# Designing an antibody Fv against a Sutterellaceae transcriptional regulator

The target was a transcriptional regulator from Sutterellaceae, or possibly one domain of it: MKLAEFFELTGSPSKKALADFLGVPASNISNWIRNERPIPSRHCAKIEQFTKGAVKMEELRPDFPWDDAKRVIADRISSV

Starting Fv, numbered sequentially along each chain: VH: QVQLVQSGAEVKKPGASVKVSCKASGYSITLFWVGWFRQAPGQGLEWIGDIDAGDGETNYNEIFKGKATMTADTSTNTAYMELSSLRSEDTAVYYCSRPWFVGLYDYWGQGTLVTVSS VL: DIQMTQRPDSLSASVGDRVTMSCKSSQSLYHSKIGKNLLTWYQQKPGQPPKLLIYWASSLESGVPDRFSGSGSGTDFTFTISSLQPEDIATYYCQNSITRPTTFGQGTKVEIK

Folding the sequences together gives this model.
């Protein structure tokens, strides 16, 4: 789901809780939700973790080469 | 580091009231809901309700409406649940819990035994 | 309200055994926006609060041993301990995490032979 949709779910944590988890100002969360700035790729995995997988890192930054990164990681693990 | 510490055990007579406290540490209660649960001796869990400590919004299980009252004090980082008109069937351990997300209760208080006897 | 029914009520097994229990809900727990079944599994030891083990039917909570697993969809769910350990003596509860009021199964008590 989109990050905006996550915060509309009943009983979701606050935007400030996510900001604190990432170590960023709360205004950054609001700007990302309004699509005013792209979400930095360095935060995408932590956002997925924070939302317990409801918001996927691939959905946050579809322009990032996630498939290439996953392939490199898989090759490292399988070379044991 | 997230902790929920509840007030101590209570012994009450039928018709009395009890107020259970739940003090949070390691986070601000304004950032998450607080859920309240009951567990009678040898029984399963019942959801009493939840409160958004940030704005005071409450949701009660229908069977506890008029019986339970949930409040929060943001200045002391403490949630409260009061039970009125106690009866012997209200004898139970009462828990507070913080949901991470809708219905996902990942942090719990230690429980408060409330005993109602004549 | 959504009723949750667990089976069996109790079981007894040896250390190292595979343990399986079921949970059935009176209505579907599938959440179309999340794309998950909102069913939660808790462990409760005597004198302790519940501990969350599995969320959204099959997702393992951080810090929980991987011998615990969950599966199922819709109304029928299974919780498995792949190799029972002495510290796994507890009562296990499933919970409807999709609607208020959130409701629990009656529990499955696990004991060591």
């Amino acid at each position: 789901m989109k990050l905006a949709e996550f915060f509309e779910l009943t009983g979701s944590p606050s935007k400030k809780a996510l900001a604190d988890f990432l170590g960023v100002p709360a205004s950054n969360i609001s700007n990302w939700i309004r699509n005013e700035r792209p979400i930095p790729s360095r935060h995408c995995a932590k956002i997925e973790q924070f939302t317990k997988g409801a918001v996927k890192m691939e959905e946050l930054r579809p322009d990032f080469p996630w498939d290439d990164a996953k392939r490199v990681i898989a090759d490292r693990i399988s070379s044991v | 580091q997230v902790q929920l510490v509840q007030s101590g055990a209570e012994v009450k007579k039928p018709g009395a009231s009890v107020k259970v406290s739940c003090k949070a540490s390691g986070y601000s209660i304004t950032l998450f809901w607080v859920g309240w649960f009951r567990q009678a001796p040898g029984q399963g869990l019942e959801w009493i309700g939840d409160i958004d400590a940030g704005d005071g919004e409450t949701n009660y299980n229908e069977i506890f409406k008029g019986k339970a009252t949930m409040t929060a004090d943001t200045s002391t980082n403490t949630a409260y649940m009061e039970l009125s008109s106690l009866r012997s069937e209200d004898t139970a351990v009462y828990y507070c819990s913080r949901p991470w997300f809708v219905g996902l209760y990942d942090y719990w208080g230690q429980g408060t035994l409330v005993t109602v006897s004549s | 309200d959504i009723q949750m029914t667990q089976r069996p009520d109790s079981l007894s097994a040896s250390v190292g055994d595979r343990v399986t229990m079921s949970c059935k809900s009176s209505q579907s727990l599938y959440h179309s926006k999340i794309g998950k079944n909102l069913l939660t599994w808790y462990q409760q030891k005597p004198g302790q609060p519940p501990k969350l083990l599995i969320y959204w039917a099959s997702s393992l909570e951080s810090g929980v041993p991987d011998r615990f697993s969950g599966s199922g969809s819709g109304t029928d769910f299974t919780f498995t301990i792949s190799s029972l350990q002495p510290e796994d003596i507890a009562t296990y509860y499933c919970q409807n995490s999709i609607t208020r009021p959130t409701t629990f199964g009656q529990g499955t008590k696990v004991e060591i032979k």

Structures and binding outcomes alike were predicted in silico by a model, not measured.

## 1. VH F32Y

VH F32Y was predicted to be tolerated, ranking about level with the starting design, which remained the baseline. In CDR-H1, both Phe32 and Tyr32 rested against target Pro13 and Ala17, and the added hydroxyl found no hydrogen-bond partner on the target. VH Trp100 picked up a contact with target Thr51, to no evident benefit.

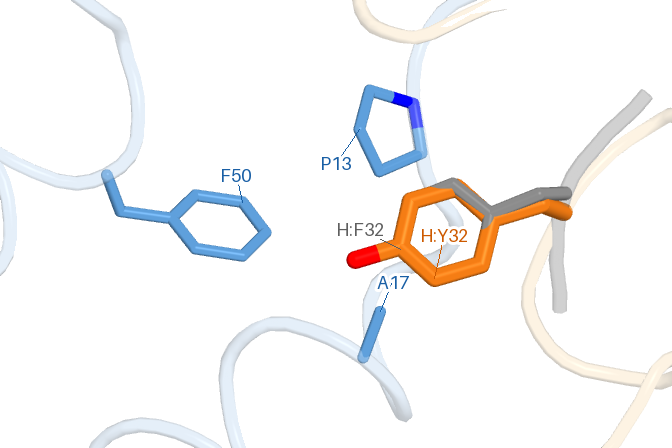
VH F32Y, with the old side chain in gray, the new one in orange, and target Pro13, Ala17 and Phe50 in blue. Throughout, dashed lines are the polar contacts of just the one model drawn; only those that persist from model to model count as bonds in the text.

## 2. VL Y55E

The VL Y55E mutant ranked lower and was dropped. Framework residue Tyr55 had lain against target Lys52, whereas the model could not place the glutamate version reliably. An acid beside a lysine looked attractive on paper, but lysine also has a long hydrocarbon stem, which the aromatic ring probably covered better.

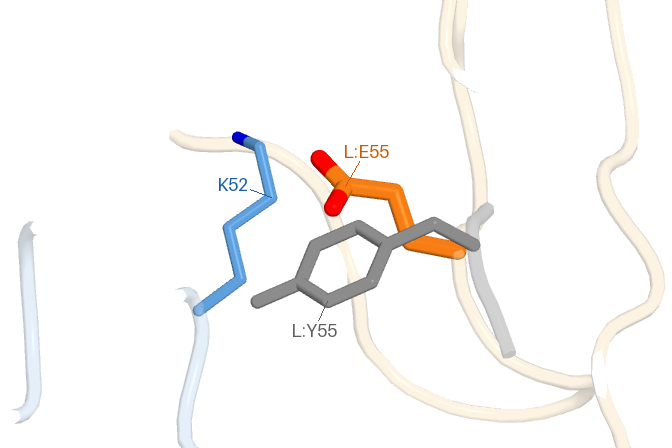
VL Y55E near target Lys52, with the mutant laid onto the earlier design's pose.

## 3. VH L31N

Predicted binding was stronger with VH L31N, which became the baseline. In CDR-H1, Leu31 had made a backbone-to-backbone hydrogen bond with target Ser14 and touched target Lys16 and Ala17. Asn31 kept all of this and added side-chain hydrogen bonds to target Ser14 and Asp20.

An amide can both donate and accept hydrogen bonds, so it probably suited this polar start of a helix better than leucine did. Elsewhere, VH Trp100 gained contact with target Thr51, and VH Phe101 lost contact with target Ser12.

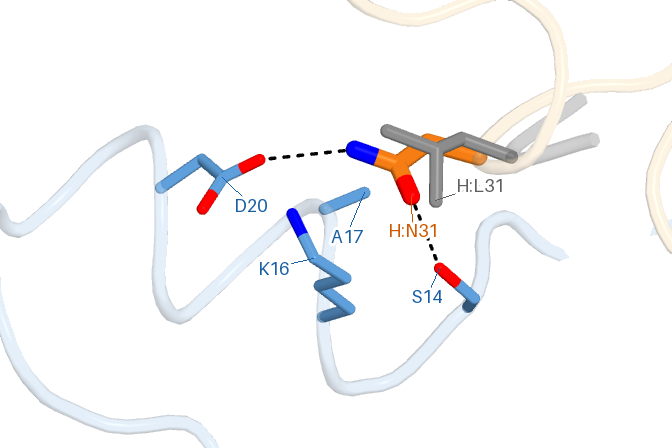
VH L31N beside target Ser14, Lys16, Ala17 and Asp20.

## 4. VH D106S

VH D106S was predicted to destabilize the complex severely and was not kept. Asp106, in CDR-H3, had only grazed target Lys52, yet with serine the binding arrangement became uncertain. So faint a contact did not explain so large a loss. The negative charge may have attracted the lysine from a distance or helped hold the loop in shape.

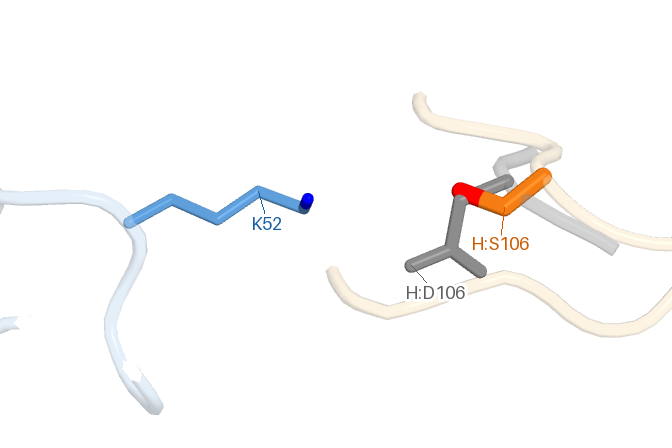
VH D106S next to target Lys52.

## 5. VH F101T + V102Y

With VH F101T + V102Y, the modelled interaction got stronger, and both CDR-H3 replacements were carried forward. Phe101 had leaned on target Gly11 in the baseline, while the smaller Thr101 met target Ser12. Val102 had merely brushed target Thr10 and Gly11, whereas Tyr102 sat against Thr10 and formed a backbone-to-backbone hydrogen bond with it. VH Leu104 lost its contact with target Lys52.

Because the new bond used main-chain atoms, the gain may have come from a better fit between CDR-H3 and the target loop. Neither replacement was tried alone, so neither could take the credit.

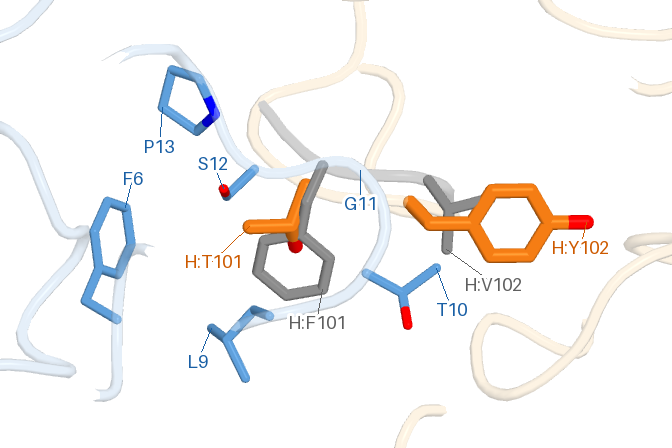
VH F101T + V102Y with target Phe6 and the stretch from Leu9 to Pro13.

## 6. VH F32V

VH F32V ranked far lower than the baseline and was discarded. Phe32 had covered target Pro13 and Ala17, and valine left the model without a dependable placement. A short, branched side chain probably could not span that patch, nor offer the flat aromatic face against which proline rings often stack.

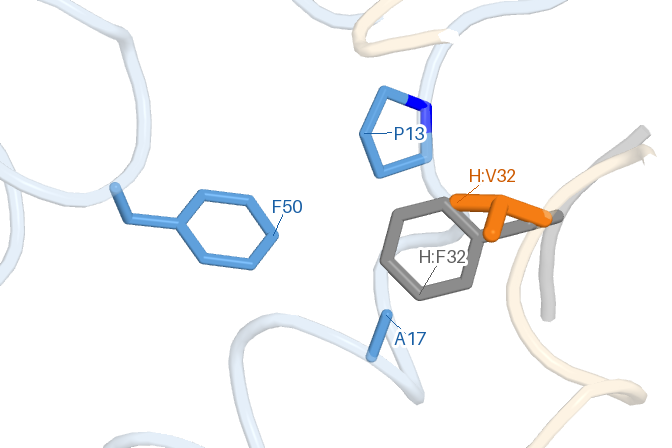
VH F32V facing target Pro13, Ala17 and Phe50.

## 7. VH W100F

VH W100F was predicted to stabilize the complex and joined the baseline. Trp100, in CDR-H3, had contacted target Phe6, Thr51 and Lys52 and donated a hydrogen bond to the backbone of target Phe50. Phe100 kept the packing but, having no donor, gave up the bond.

The contacts alone did not account for the gain. The smaller ring may have fitted more comfortably between these target residues, making the hydrogen bond dispensable.

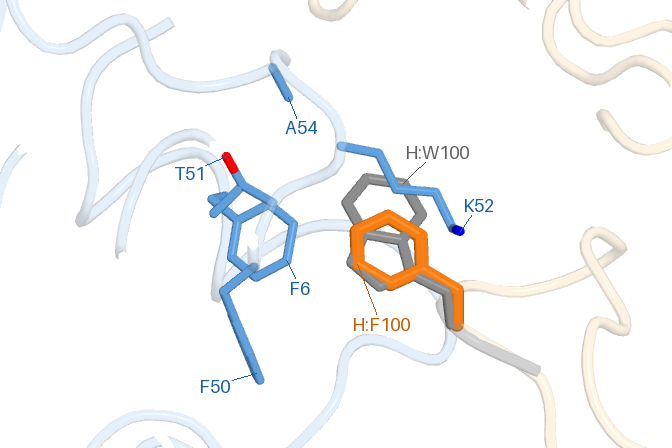
VH W100F among target Phe6, Phe50, Thr51, Lys52 and Ala54.

## 8. VL I34L + Y55K

Predicted binding was much weaker for VL I34L + Y55K, so the baseline stood. In CDR-L1, Leu34 touched target Met1 and Leu9 just as Ile34 had. Tyr55 had lain along target Lys52 and hydrogen-bonded to its backbone, while Lys55 hardly reached it.

The changes spread to VH, where Asn31 lost target Lys16, Thr101 lost target Leu9, and Tyr102 lost its backbone bond to target Thr10. New contacts from VH Phe100 to target Pro13 and from VH Asp106 to target Lys52 did not compensate. Removing a ring and putting a positive charge beside Lys52 was a plausible cause, although this mutant did not separate the two replacements.

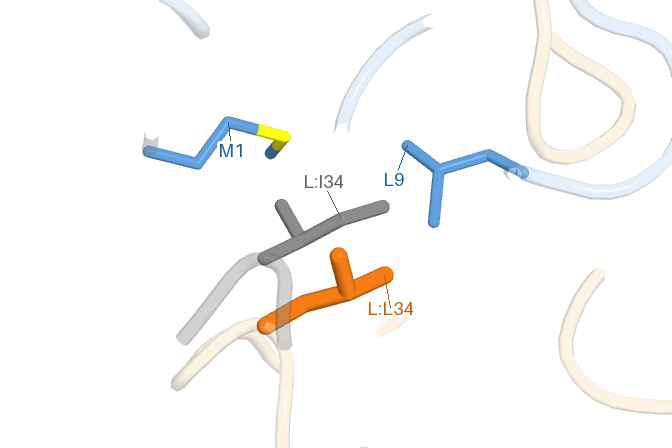
The VL I34L replacement beside target Met1 and Leu9.

## 9. VL K33R

VL K33R left predicted binding essentially unchanged and was not adopted. Lys33, in CDR-L1, had formed a salt bridge with target Glu5, and Arg33 paired with target Glu8 instead. Trading one acidic partner for another was apparently an even exchange.

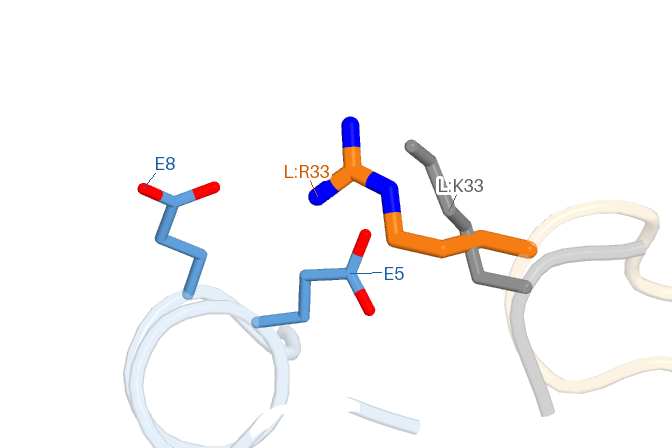
VL K33R with target Glu5 and Glu8.

## 10. VL E61K

VL E61K was predicted to be highly damaging and was rejected. Glu61, in CDR-L2, had made a salt bridge with target Lys52, and after the charge reversal no trustworthy binding geometry emerged. The likely reason was that an attraction to Lys52 had become a repulsion.

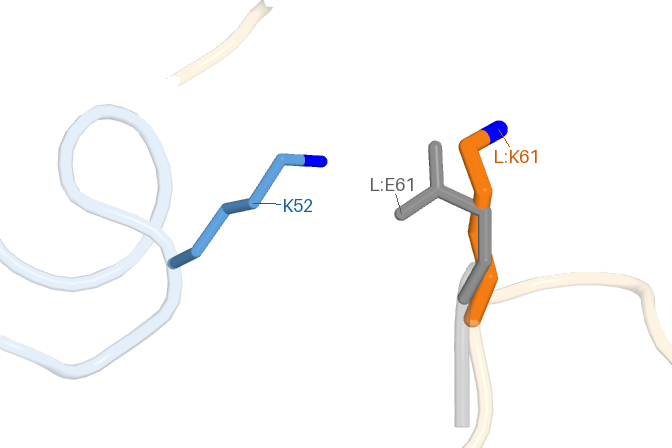
VL E61K near target Lys52, with the mutant superimposed on the earlier design's pose.

## 11. VH F32Y + D106E

The VH F32Y + D106E mutant ranked higher and became the baseline. Tyr32 kept the phenylalanine's contacts with target Pro13 and Ala17. Asp106 had by this stage formed a salt bridge with target Lys52, and Glu106 preserved it. Meanwhile, VL Tyr55 lost its hydrogen bond to the Lys52 backbone, and VL Trp56 lost contact with target Ala54.

These contacts gave no clear reason for the improvement. F32Y alone had been neutral, which hinted that glutamate's longer reach helped, but that comparison came from an earlier baseline and D106E was not tested by itself.

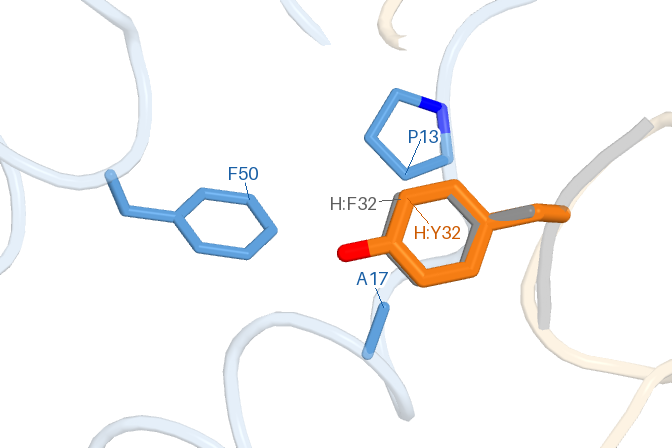
The VH F32Y replacement with target Pro13, Ala17 and Phe50.

## 12. VH L104M

The modelled interaction held steady with VH L104M, and leucine was retained. Both side chains lay against target Lys52 from CDR-H3, suggesting that either flexible, nonpolar residue could cover the lysine's stem. An added contact between VH Phe100 and target Pro13 brought no clear advantage.

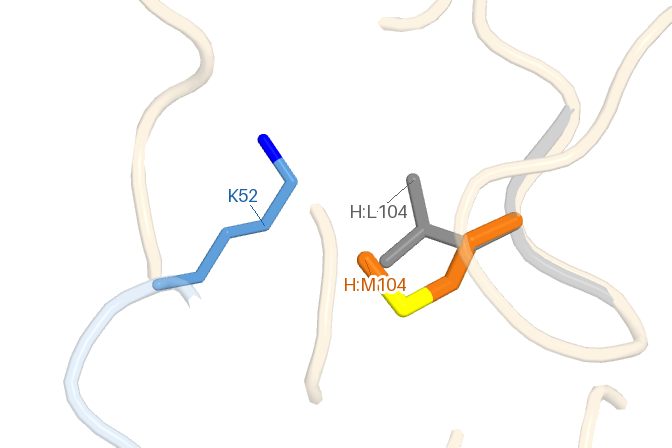
VH L104M alongside target Lys52.

## 13. VH T101L

VH T101L ranked about the same as the baseline, which kept its threonine. Thr101 had only skimmed target Phe6 and the loop from Leu9 to Pro13, while Leu101 made firmer contact with target Phe6, Leu9 and Ser12. Since closer packing did not raise the ranking, this CDR-H3 side chain probably contributed little on its own.

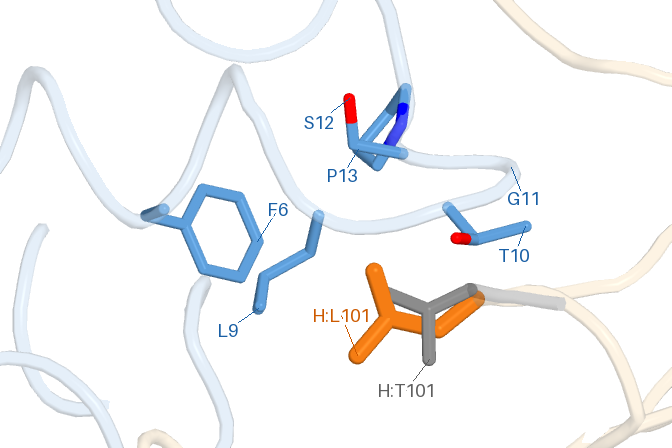
VH T101L opposite target Phe6 and Leu9 through Pro13.

## 14. VH Y32S + F100A

VH Y32S + F100A was predicted to destabilize the complex greatly and was set aside. Tyr32 had covered target Pro13 and Ala17, and Phe100 had nestled among target Phe6, Phe50, Thr51 and Lys52. Neither small substitute could be positioned with confidence.

Losing both rings probably removed much of the nonpolar surface that VH buried against the target. The result agreed with that of F32V, but the share due to each replacement remained unknown.

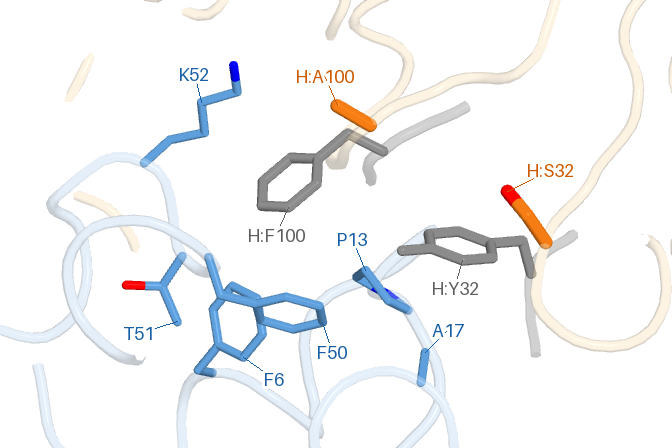
VH Y32S + F100A with target Phe6, Pro13, Ala17, Phe50, Thr51 and Lys52.

## 15. VL I34L

On its own, VL I34L was predicted to be tolerated without any gain, so isoleucine stayed. Ile34 had touched target Met1 and Leu9, whereas Leu34 touched target Met1 and Ala54, exchanging one nonpolar neighbor for another. This pointed to Y55K as the likelier source of the loss in mutant 8, although the baseline had changed in between.

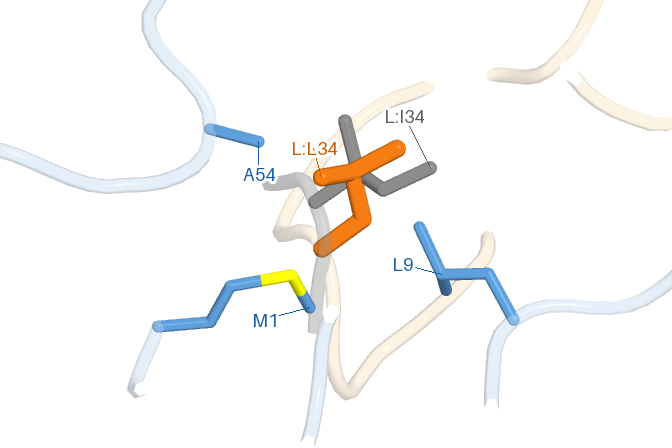
VL I34L near target Met1, Leu9 and Ala54.

## 16. VH S28T

VH S28T made no real difference to predicted binding and was not carried forward. Neither serine nor threonine at this CDR-H1 position held a consistent contact with the target, so the extra methyl group presumably had nothing to engage.

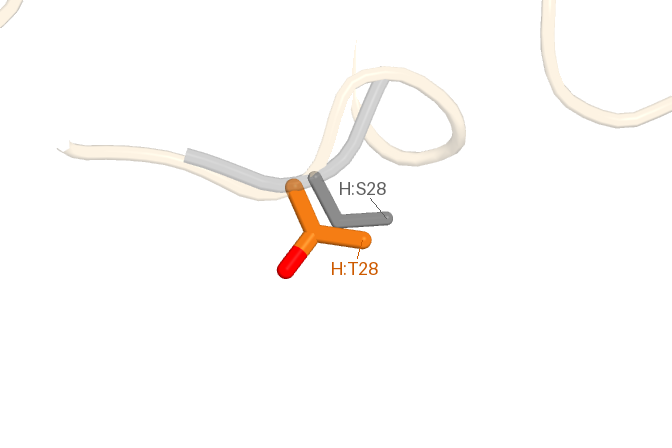
VH S28T, with no target residue close enough to be drawn.

## The final design and what the predictions favored

The best design was mutant 11, which carried VH L31N + F32Y + W100F + F101T + V102Y + D106E and an unchanged VL. It ranked far higher than the starting Fv, and its interface was predicted with confidence.

Final sequence: VH: QVQLVQSGAEVKKPGASVKVSCKASGYSITNYWVGWFRQAPGQGLEWIGDIDAGDGETNYNEIFKGKATMTADTSTNTAYMELSSLRSEDTAVYYCSRPFTYGLYEYWGQGTLVTVSS VL: DIQMTQRPDSLSASVGDRVTMSCKSSQSLYHSKIGKNLLTWYQQKPGQPPKLLIYWASSLESGVPDRFSGSGSGTDFTFTISSLQPEDIATYYCQNSITRPTTFGQGTKVEIK

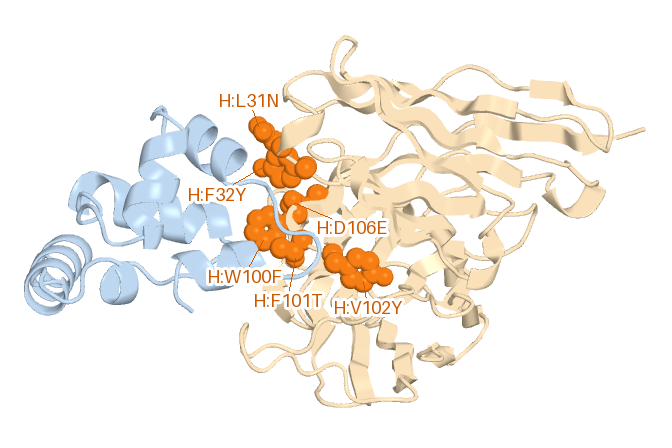
The whole final complex, with the target in pale blue, the binder in pale orange, and the side chains that differ from the start as orange spheres.

The predictions favored a binder that surrounded target Lys52 with both charge and nonpolar cover. VH Glu106 and VL Glu61 supplied salt bridges, while VH Leu104, VL Tyr55 and VL Trp56 lay against the lysine. They also favored aromatic rings at VH 32, over target Pro13 and Ala17, and at VH 100, between target Phe6 and the Phe50 to Lys52 segment, where phenylalanine outranked tryptophan.

Along the target's polar loop and the helix after it, the preference was for hydrogen bonding. VH Asn31 engaged target Ser14 and Asp20, and the VH Thr101 and Tyr102 pair came with a backbone bond to target Thr10. Other positions allowed some choice: lysine or arginine at VL 33, isoleucine or leucine at VL 34, threonine or leucine at VH 101, and leucine or methionine at VH 104.

The changes to avoid, by these predictions, were shrinking the ring at VH 32 to a small side chain (alone or together with VH 100), removing the acid at VH 106, reversing the charge at VL 61, and swapping VL Tyr55 for a charged residue.